The target is a Bola-like protein from saccharomyceta.

Target sequence: MLKYNSVVKQLSKRLYSMSSQEQYIYDKITKQLNPKSLQVADISGGCGSMFSIQVSSEKFKGLSIVKQHKLVNEILKDDIGKWHGLQLKTSSKV

Starting antibody Fv, numbered sequentially along each chain: VH: QVQLQESGPGLVKPSETLSLTCTVSGFSISGSTWHWVRQAPGKGLEWLGVIDGNENPYYNTPFTSRLTISVDTSKNQFSLKLSSVTAADTAVYYCARMYNLALDHWGQGTLVTVSS VL: EIVLTQSPDFQSVTPKEKVTITCRASQSLSIYLHWYQQKPDQSPKLLIKHVSTLESGIPSRFSGSGSGTDFTLTINSLEAEDAATYYCQQPTLPPDTFGQGTKLEIK

The two are predicted to dock like this:
């Protein structure tokens, strides 16, 4: 029962954690980076002005962390102009 | 060509409300986030809060009970109200635009003195 | 709250020398670490954005570097007009924070 409750709790969080803005950003990054893993979360309490993004992609191989972040910034340039906060974590590990 | 200009009274009595307006030209206020930053004489920069063009504010923790930031999109302006002021609120107040997560344009700043 | 600690607080410098100012964050940052220059009686001016990108019109003697928690502003061959206070800033997690500032004066 403990294992079942843990799985249900994780699935429930996954199903209810993405807003339309989060899904839009998720799809945009997916299209450009074909990531192995990607998490997008609105950290502004649902206001759509601050995000946390964690992404791993083979397209980051050979890039410094700063260059990886600048690549994500360029992909999202039309969106970030309206935000007041963004936390990025990137990895080339696949 | 983006310009910001603070306006409002330079002298405010203790316990009253400090009220400032920032007028934005050369850019639509709905396209960015808009910040208030202050600097007490001889001190560093202190971030007060932000508002976006959809009127969603965020306030620095010490100011959550006293600070209101609002936007008027029809006038391309945003404003600050800080209630119950004391001498500790004497500072130069700056408005600034954050675009692409950098404060790339700042107003001239306006000194507000809290004194009897 | 993310604390930014600059070093040094104050430095008296000779023209043409290389100057290094550091900013250490209390937790890891993304590229959204910026540097501002403030001259006496002026508003702050964006100098370097996104760790290392010079803002338009900023002389190439200024550069920025770093990642994670440790960031550096470098002035390669100081000019007299570079006497100012320099601030690092992050908007990554609210509240947005500034470093305490580094004041540069000319010897």
């Amino acid at each position: 029962m403990l294992k079942y409750n843990s799985v249900v709790k994780q699935l429930s969080k996954r199903l209810y954690s993405m807003s339309s803005q989060e899904q839009y950003i998720y799809d945009k990054i997916t299209k450009q980076l074909n990531p192995k893993s990607l998490q997008v979360a609105d950290i502004s309490g649902g206001c759509g002005s601050m995000f946390s993004i964690q992404v791993s992609s083979e397209k980051f191989k050979g890039l410094s962390i700063v260059k990886q972040h600048k690549l994500v910034n360029e992909i999202l340039k039309d969106d970030i102009g309206k935000w007041h906060g963004l936390q990025l974590k990137t990895s080339s590990k696949v | 060509q983006v310009q910001l200009q603070e306006s409002g009274p330079g002298l405010v009595k203790p316990s009253e409300t400090l009220s400032l307006t920032c007028t934005v030209s050369g850019f639509s206020i709905s396209g960015s986030t808009w910040h208030w930053v202050r600097q007490a004489p001889g001190k560093g920069l202190e971030w007060l809060g932000v508002i976006d063009g959809n009127e969603n504010p965020y306030y620095n923790t010490p100011f959550t009970s006293r600070l209101t930031i609002s936007v008027d999109t029809s006038k391309n302006q945003f404003s600050l109200k800080l209630s119950s002021v004391t001498a500790a609120d004497t500072a130069v107040y700056y408005c600034a635009r954050m675009y692409n997560l950098a404060l790339d344009h700042w107003g001239q700043g306006t000194l507000v003195t809290v004194s009897s | 709250e993310i604390v930014l600690t600059q070093s040094p607080d104050f430095q008296s410098v000779t023209p043409k020398e290389k100057v290094t100012i550091t900013c250490r964050a209390s937790q890891s940052l993304s590229i959204y670490l910026h540097w501002y220059q403030q001259k006496p009686d002026q508003s702050p001016k964006l100098l370097i954005k996104h760790v290392s990108t010079l803002e338009s019109g900023i002389p190439s003697r200024f550069s920025g570097s770093g990642s994670g928690t440790d960031f550096t502003l470098t002035i390669n061959s100081l000019e007299a007009e570079d006497a100012a206070t320099y601030y690092c800033q992050q908007p990554t997690l609210p509240p947005d924070t500034f470093g305490q500032g580094t004041k540069l004066e000319i010897k």

All structures and binding outcomes here come from computation, not experiment.

## Mutant 1

Problem: Heavy-chain glycine 31 grazes target Gly81 and Lys82. With the starting design as the reference, is predicted binding better after swapping it to aspartate, or not?

Solution: Not. It's worse. No reliable pose emerges, so contacts cannot explain why.

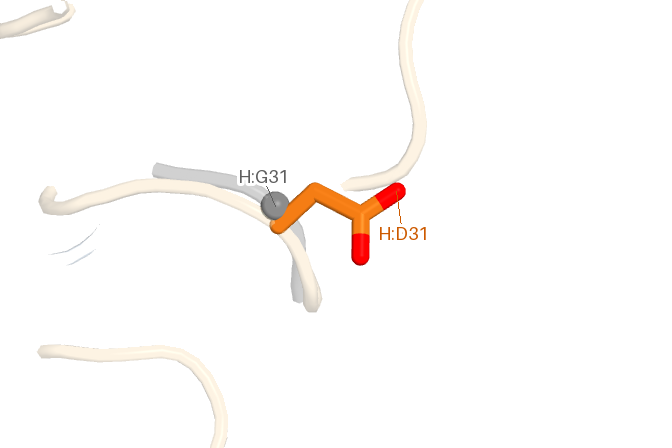
Heavy-chain glycine 31 to aspartate, overlaid on the reference pose (old residue gray, new orange), with no target residue (blue elsewhere) near enough to draw. These views use one predicted model apiece and draw its polar contacts as dashes; only those that persist from model to model count as bonds in the text.

## Mutant 2

Problem: The swaps are heavy-chain asparagine 56 to aspartate and methionine 98 to valine, plus light-chain threonine 92 to asparagine. The originals touch target Cys47, His84 and Gln87, respectively. Does this mutant enhance predicted binding?

Solution: No, it reduces it. The complex is uncertain, and no single swap can be blamed.

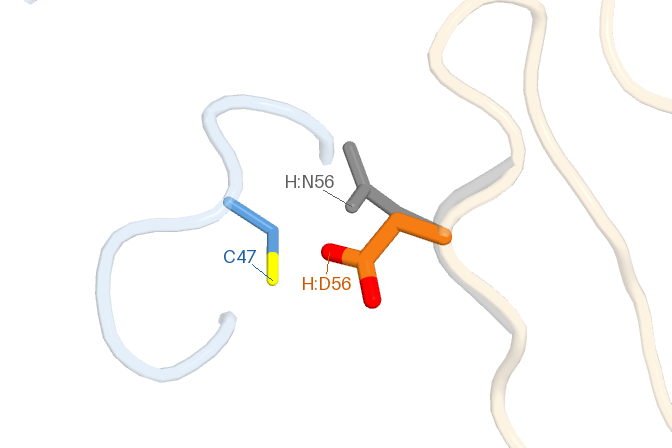
Heavy-chain asparagine 56 to aspartate, overlaid beside target Cys47.

## Mutant 3

Problem: Heavy-chain asparagine 56 goes to serine and leucine 101 to proline, and light-chain serine 30 to glycine. Asn56 meets target Cys47, Ser30 meets target Leu88, and Leu101 nestles against target Ile80 and Trp83 through Leu86. Does modelled binding get worse or better?

Solution: Worse, most likely. Proline may distort a central loop, though no dependable pose confirms this.

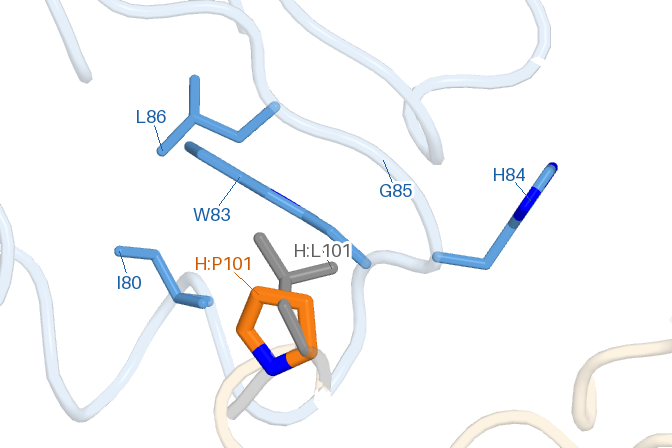
Heavy-chain leucine 101 to proline, overlaid beside target Ile80 and Trp83 through Leu86.

## Mutant 4

Problem: Light-chain isoleucine 31 becomes phenylalanine and aspartate 96 becomes tyrosine. Ile31 rests on the target's helical Val66, His69, Lys70 and Asn73, while Asp96 skims target His84. Does this confer improved predicted recognition?

Solution: No, recognition worsens, and the pose is unresolved. Either aromatic ring may be too bulky.

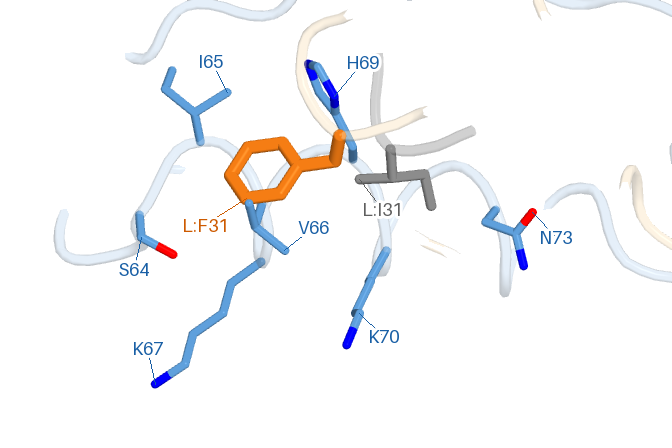
Light-chain isoleucine 31 to phenylalanine, overlaid beside target Val66, His69, Lys70 and Asn73.

## Mutant 5

Problem: Light-chain threonine 92, which lies against target Gln87, changes to leucine. True or false: this mutant is predicted to bind less tightly than the reference.

Solution: True. Its placement is uncertain, but this lone swap suggests that small, polar threonine suits the neighbouring glutamine better.

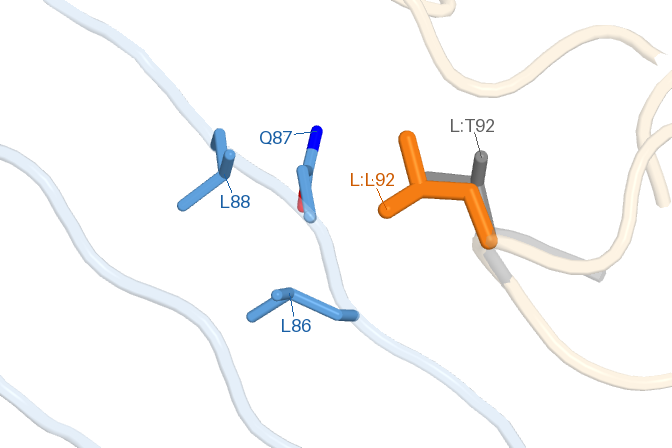
Light-chain threonine 92 to leucine, overlaid beside target Leu86, Gln87 and Leu88.

## Mutant 6

Problem: Heavy-chain threonine 33, touching target Trp83 and His84, becomes phenylalanine. Heavy-chain tyrosine 99, touching target Gly81, becomes aspartate. Is expected binding better, or not?

Solution: Not. It's worse. Without a trustworthy pose, crowding at 33 and lost ring packing at 99 are only possibilities.

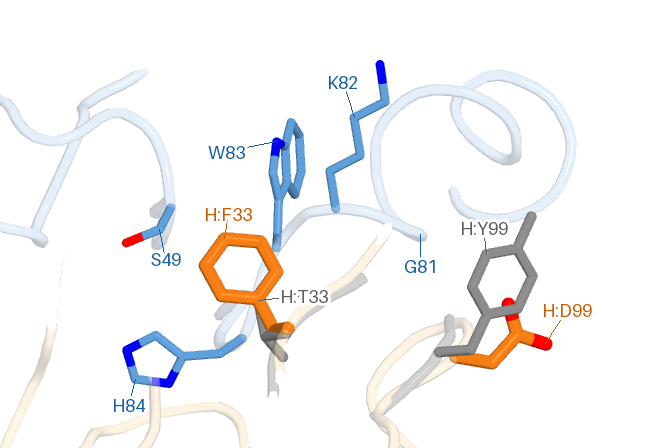
Heavy-chain threonine 33 to phenylalanine and tyrosine 99 to aspartate, overlaid beside target Gly81 through His84.

## Mutant 7

Problem: Heavy-chain tyrosine 99 goes to glutamine, with light-chain serine 30 to tyrosine and threonine 92 to leucine. The originals contact target Gly81, Leu88 and Gln87, respectively. Does this enhance computed binding?

Solution: No, it reduces it, leaving no clear pose. Leu92 is unfavorable alone and may contribute.

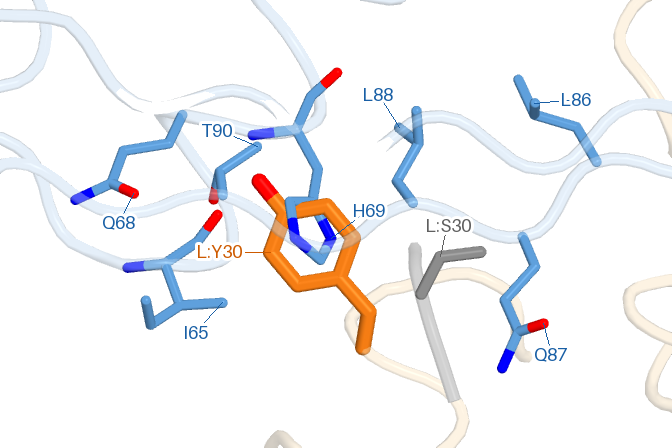
Light-chain serine 30 to tyrosine, overlaid beside target His69 and Leu86 through Leu88.

## Mutant 8

Problem: The heavy-chain swaps are tyrosine 58 to leucine, tyrosine 99 to phenylalanine and asparagine 100 to isoleucine. The tyrosines touch target Met50 and Gly81, respectively, and Asn100 brushes target Asn73, Ile80 and Gly81. Does predicted binding get worse or better?

Solution: Worse, most likely. Each swap removes a polar group, which may matter, but the new contacts are unknown.

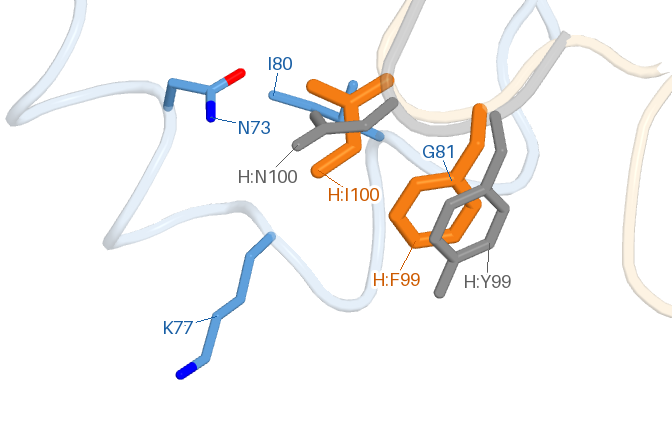
Heavy-chain asparagine 100 to isoleucine and tyrosine 99 to phenylalanine, overlaid beside target Asn73, Ile80 and Gly81.

## Mutant 9

Problem: Heavy-chain serine 32, grazing target Gly81 and Lys82, becomes alanine. Light-chain aspartate 96, grazing target His84, becomes asparagine. Does this confer improved modelled recognition?

Solution: Yes, recognition improves, and this becomes the reference. Neither new residue grips the target, so the benefit seems indirect. Heavy-chain Asp52 gains a hydrogen bond to target His84, and heavy-chain Thr33 shifts from His84 to Lys82, although some other packing on that loop is lost.

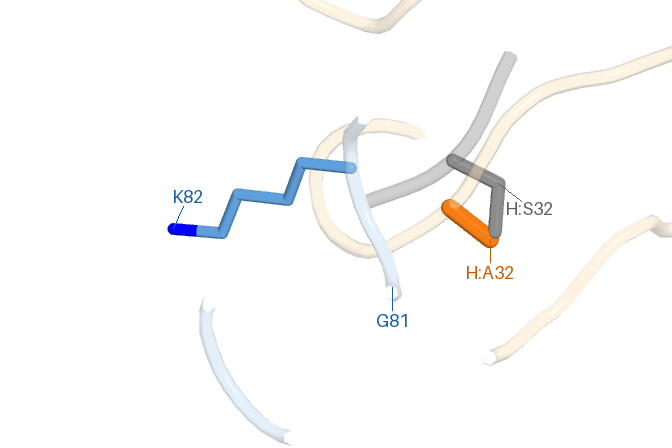
Heavy-chain serine 32 to alanine, with target Gly81 and Lys82.

## Mutant 10

Problem: Heavy-chain tyrosine 58, now skimming target His84, becomes phenylalanine. Light-chain leucine 93, resting on target Gln87, becomes glycine. True or false: predicted binding is less tight than the reference's.

Solution: True. Phe58 still skims His84, but Gly93 leaves Gln87 and only brushes target Met50. Losing leucine's packing is a plausible cause.

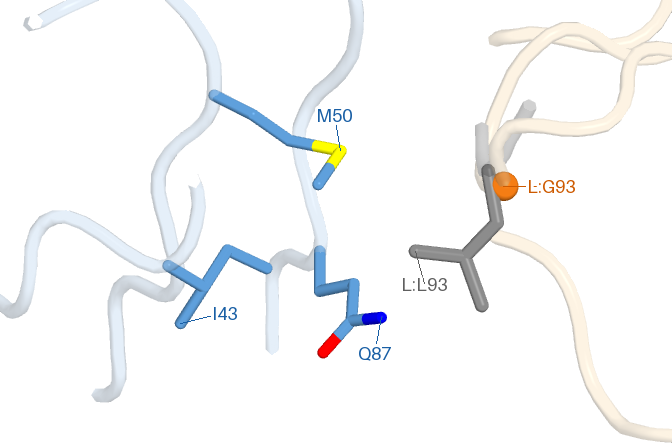
Light-chain leucine 93 to glycine, with target Ile43, Met50 and Gln87.

## Mutant 11

Problem: Heavy-chain serine 30 just reaches target Lys82. Is computed binding better after swapping it to tryptophan, or not?

Solution: Not. It's far worse. No credible pose emerges; perhaps this edge position cannot accommodate so large a ring.

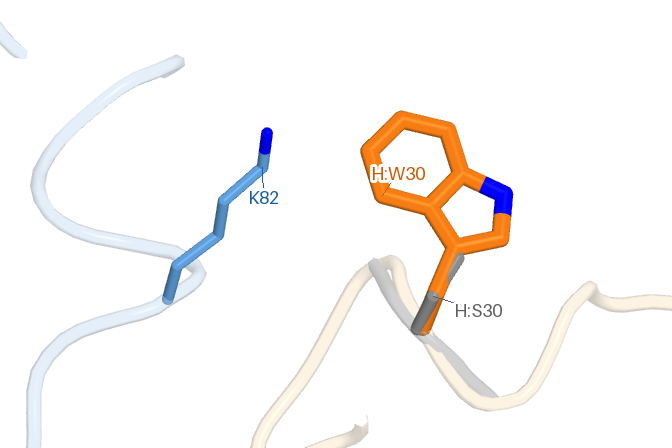
Heavy-chain serine 30 to tryptophan, overlaid beside target Lys82.

## Mutant 12

Problem: The heavy-chain swaps are valine 50 to phenylalanine, tyrosine 58 to methionine and asparagine 100 to serine. Val50 presses on target His84, Tyr58 skims it, and Asn100 hydrogen-bonds to target Asn73. Does this enhance predicted binding?

Solution: No, it reduces it. Phe50 and Met58 reach target Tyr4, and Ser100 forms a backbone hydrogen bond with target Gly81. The Asn73 bond and heavy-chain Asp52's bond to His84 disappear, perhaps outweighing those gains.

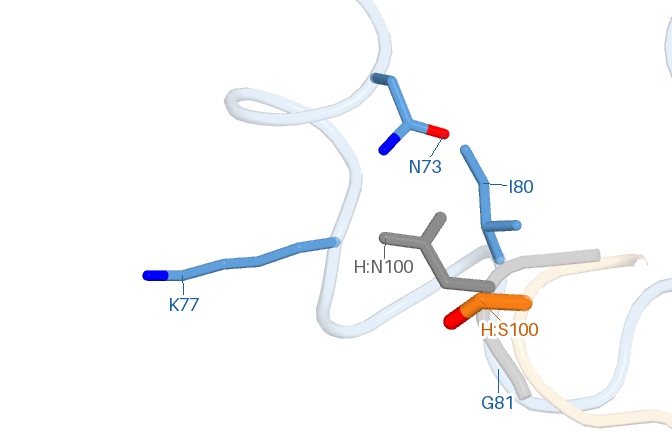
Heavy-chain asparagine 100 to serine, with target Asn73, Lys77, Ile80 and Gly81.

## Mutant 13

Problem: Heavy-chain glycine 31 goes to aspartate, with light-chain serine 52 to aspartate and proline 94 to serine. Gly31 grazes target Gly81 and Lys82, Ser52 hydrogen-bonds to target Lys70, and Pro94 touches target Met50. Does modelled binding get worse or better?

Solution: Far better, most likely, making this the reference. Heavy-chain Asp31 forms a salt bridge with Lys82, light-chain Asp52 forms one with Lys70, and Ser94 keeps Met50. Heavy-chain Asp52 moves from target His84 to Ser49. Charge pairing probably helps, but Asp31 alone is unfavorable in the starting design, so it either depends on context or is carried by its companions.

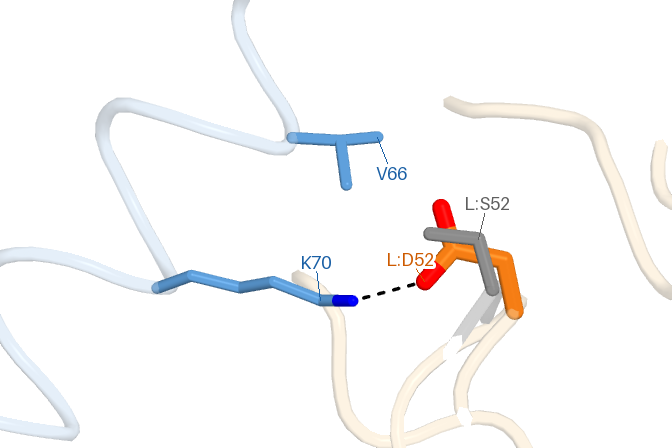
Light-chain serine 52 to aspartate, with target Val66 and Lys70.

## Mutant 14

Problem: Heavy-chain tyrosine 99 goes to serine, with light-chain serine 30 to isoleucine and threonine 92 to glutamine. The originals contact target Gly81, His69 and Gln87, respectively. Does this confer improved predicted recognition?

Solution: No, recognition worsens greatly. Ile30 adds packing along target Leu86 through Leu88, and Gln92 pairs backbones with Leu86. However, Ser99 loses Gly81, heavy-chain Asp31 loses its salt bridge, and heavy-chain Thr33 leaves target Trp83 and His84. Light-chain gains apparently cannot replace the hold on this loop.

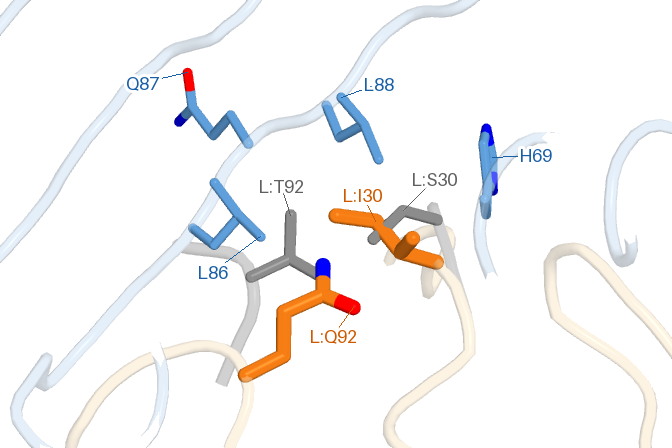
Light-chain serine 30 to isoleucine and threonine 92 to glutamine, with target His69 and Leu86 through Leu88.

## Mutant 15

Problem: Light-chain proline 91, in faint contact with target His84, Gly85 and Leu86, becomes serine. True or false: this mutant is expected to bind less tightly than the reference.

Solution: False; it is predicted to bind more tightly and becomes the reference. Ser91 itself still makes little contact, but light-chain Ser30 and Thr92 gain hydrogen bonds to the target backbone at Leu86, as does light-chain Ser94 at His84. Removing proline's rigid ring may let the loop settle, outweighing heavy-chain Tyr58's lost bond to target Ser44.

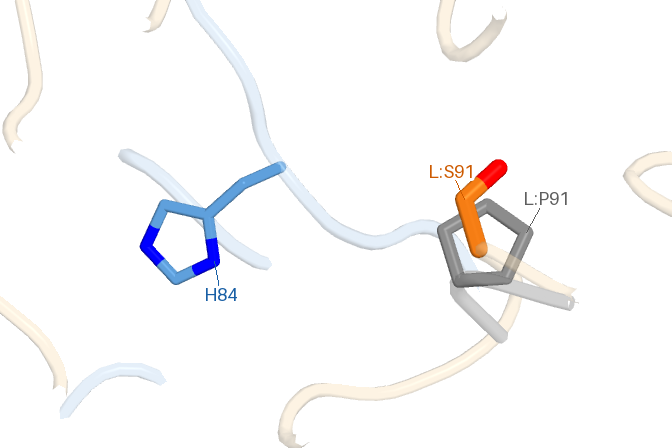
Light-chain proline 91 to serine, with target His84.

## Mutant 16

Problem: Heavy-chain asparagine 56 goes to aspartate and tyrosine 58 to serine, and light-chain aspartate 52 to serine. Asn56 touches target Cys47, Tyr58 covers target Met50 and His84, and Asp52 pairs with target Lys70. Is predicted binding better, or not?

Solution: Not. It's far worse. Asp56 and Ser58 keep only glancing contacts, Ser52 offers Lys70 just a hydrogen bond, and heavy-chain Thr33 leaves target Trp83 and His84. Lost packing and lost charge pairing may both contribute.

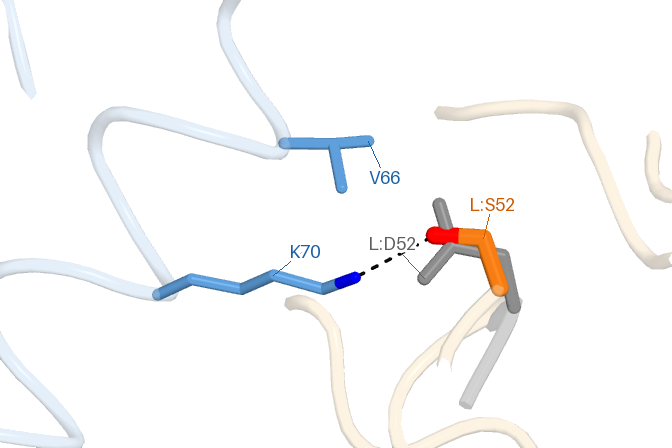
Light-chain aspartate 52 to serine, with target Val66 and Lys70.

## What the predictions favor

Mutant 15 is best overall, with far better predicted binding than the start. It carries heavy-chain Asp31 and Ala32, and light-chain Asp52, Ser91, Ser94 and Asn96.

Its sequence: VH: QVQLQESGPGLVKPSETLSLTCTVSGFSISDATWHWVRQAPGKGLEWLGVIDGNENPYYNTPFTSRLTISVDTSKNQFSLKLSSVTAADTAVYYCARMYNLALDHWGQGTLVTVSS VL: EIVLTQSPDFQSVTPKEKVTITCRASQSLSIYLHWYQQKPDQSPKLLIKHVDTLESGIPSRFSGSGSGTDFTLTINSLEAEDAATYYCQQSTLSPNTFGQGTKLEIK

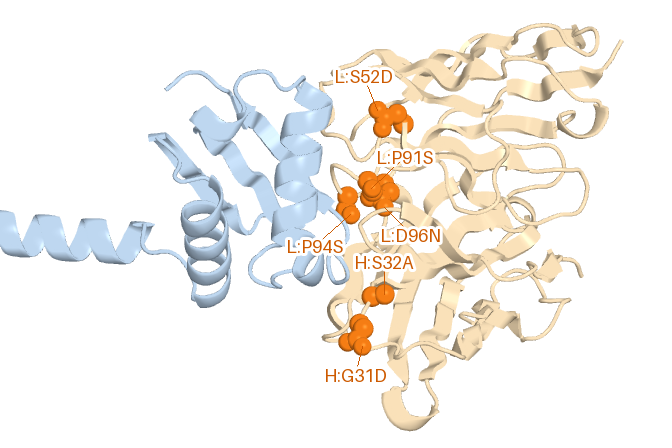
The whole final complex, target pale blue and binder pale orange, with side chains that differ from the start as orange spheres.

The predictions favor a firm hold on the target from Ile80 to Leu86. Hydrophobic heavy-chain Leu101 lies at the centre, supported by that chain's compact Thr33, nonpolar Val50 and Met98, and aromatic Tyr58 and Tyr99. Polar heavy-chain Asp52 and Asn56 meet target Ser49 and Cys47. The heavy-chain Asp31 salt bridge is not among the final contacts, so its value remains uncertain.

On the target helix, they favor aliphatic light-chain Ile31 for packing, light-chain Tyr32 bonding to target Asn73, and acidic light-chain Asp52 with polar Thr53 facing target Lys70. Along target His84 to Leu88, they favor small, polar light-chain residues at 30, 91, 92, 94 and 96, which make or seem to permit hydrogen bonds to the target backbone, with light-chain Leu93 covering target Gln87.

They disfavor tryptophan at heavy-chain 30 and leucine at light-chain 92. Combined swaps also argue, less firmly, against adding rings at heavy-chain 33 or 50 or light-chain 31, and against trimming the packing side chains at heavy-chain 58, 99 or 101 or light-chain 93.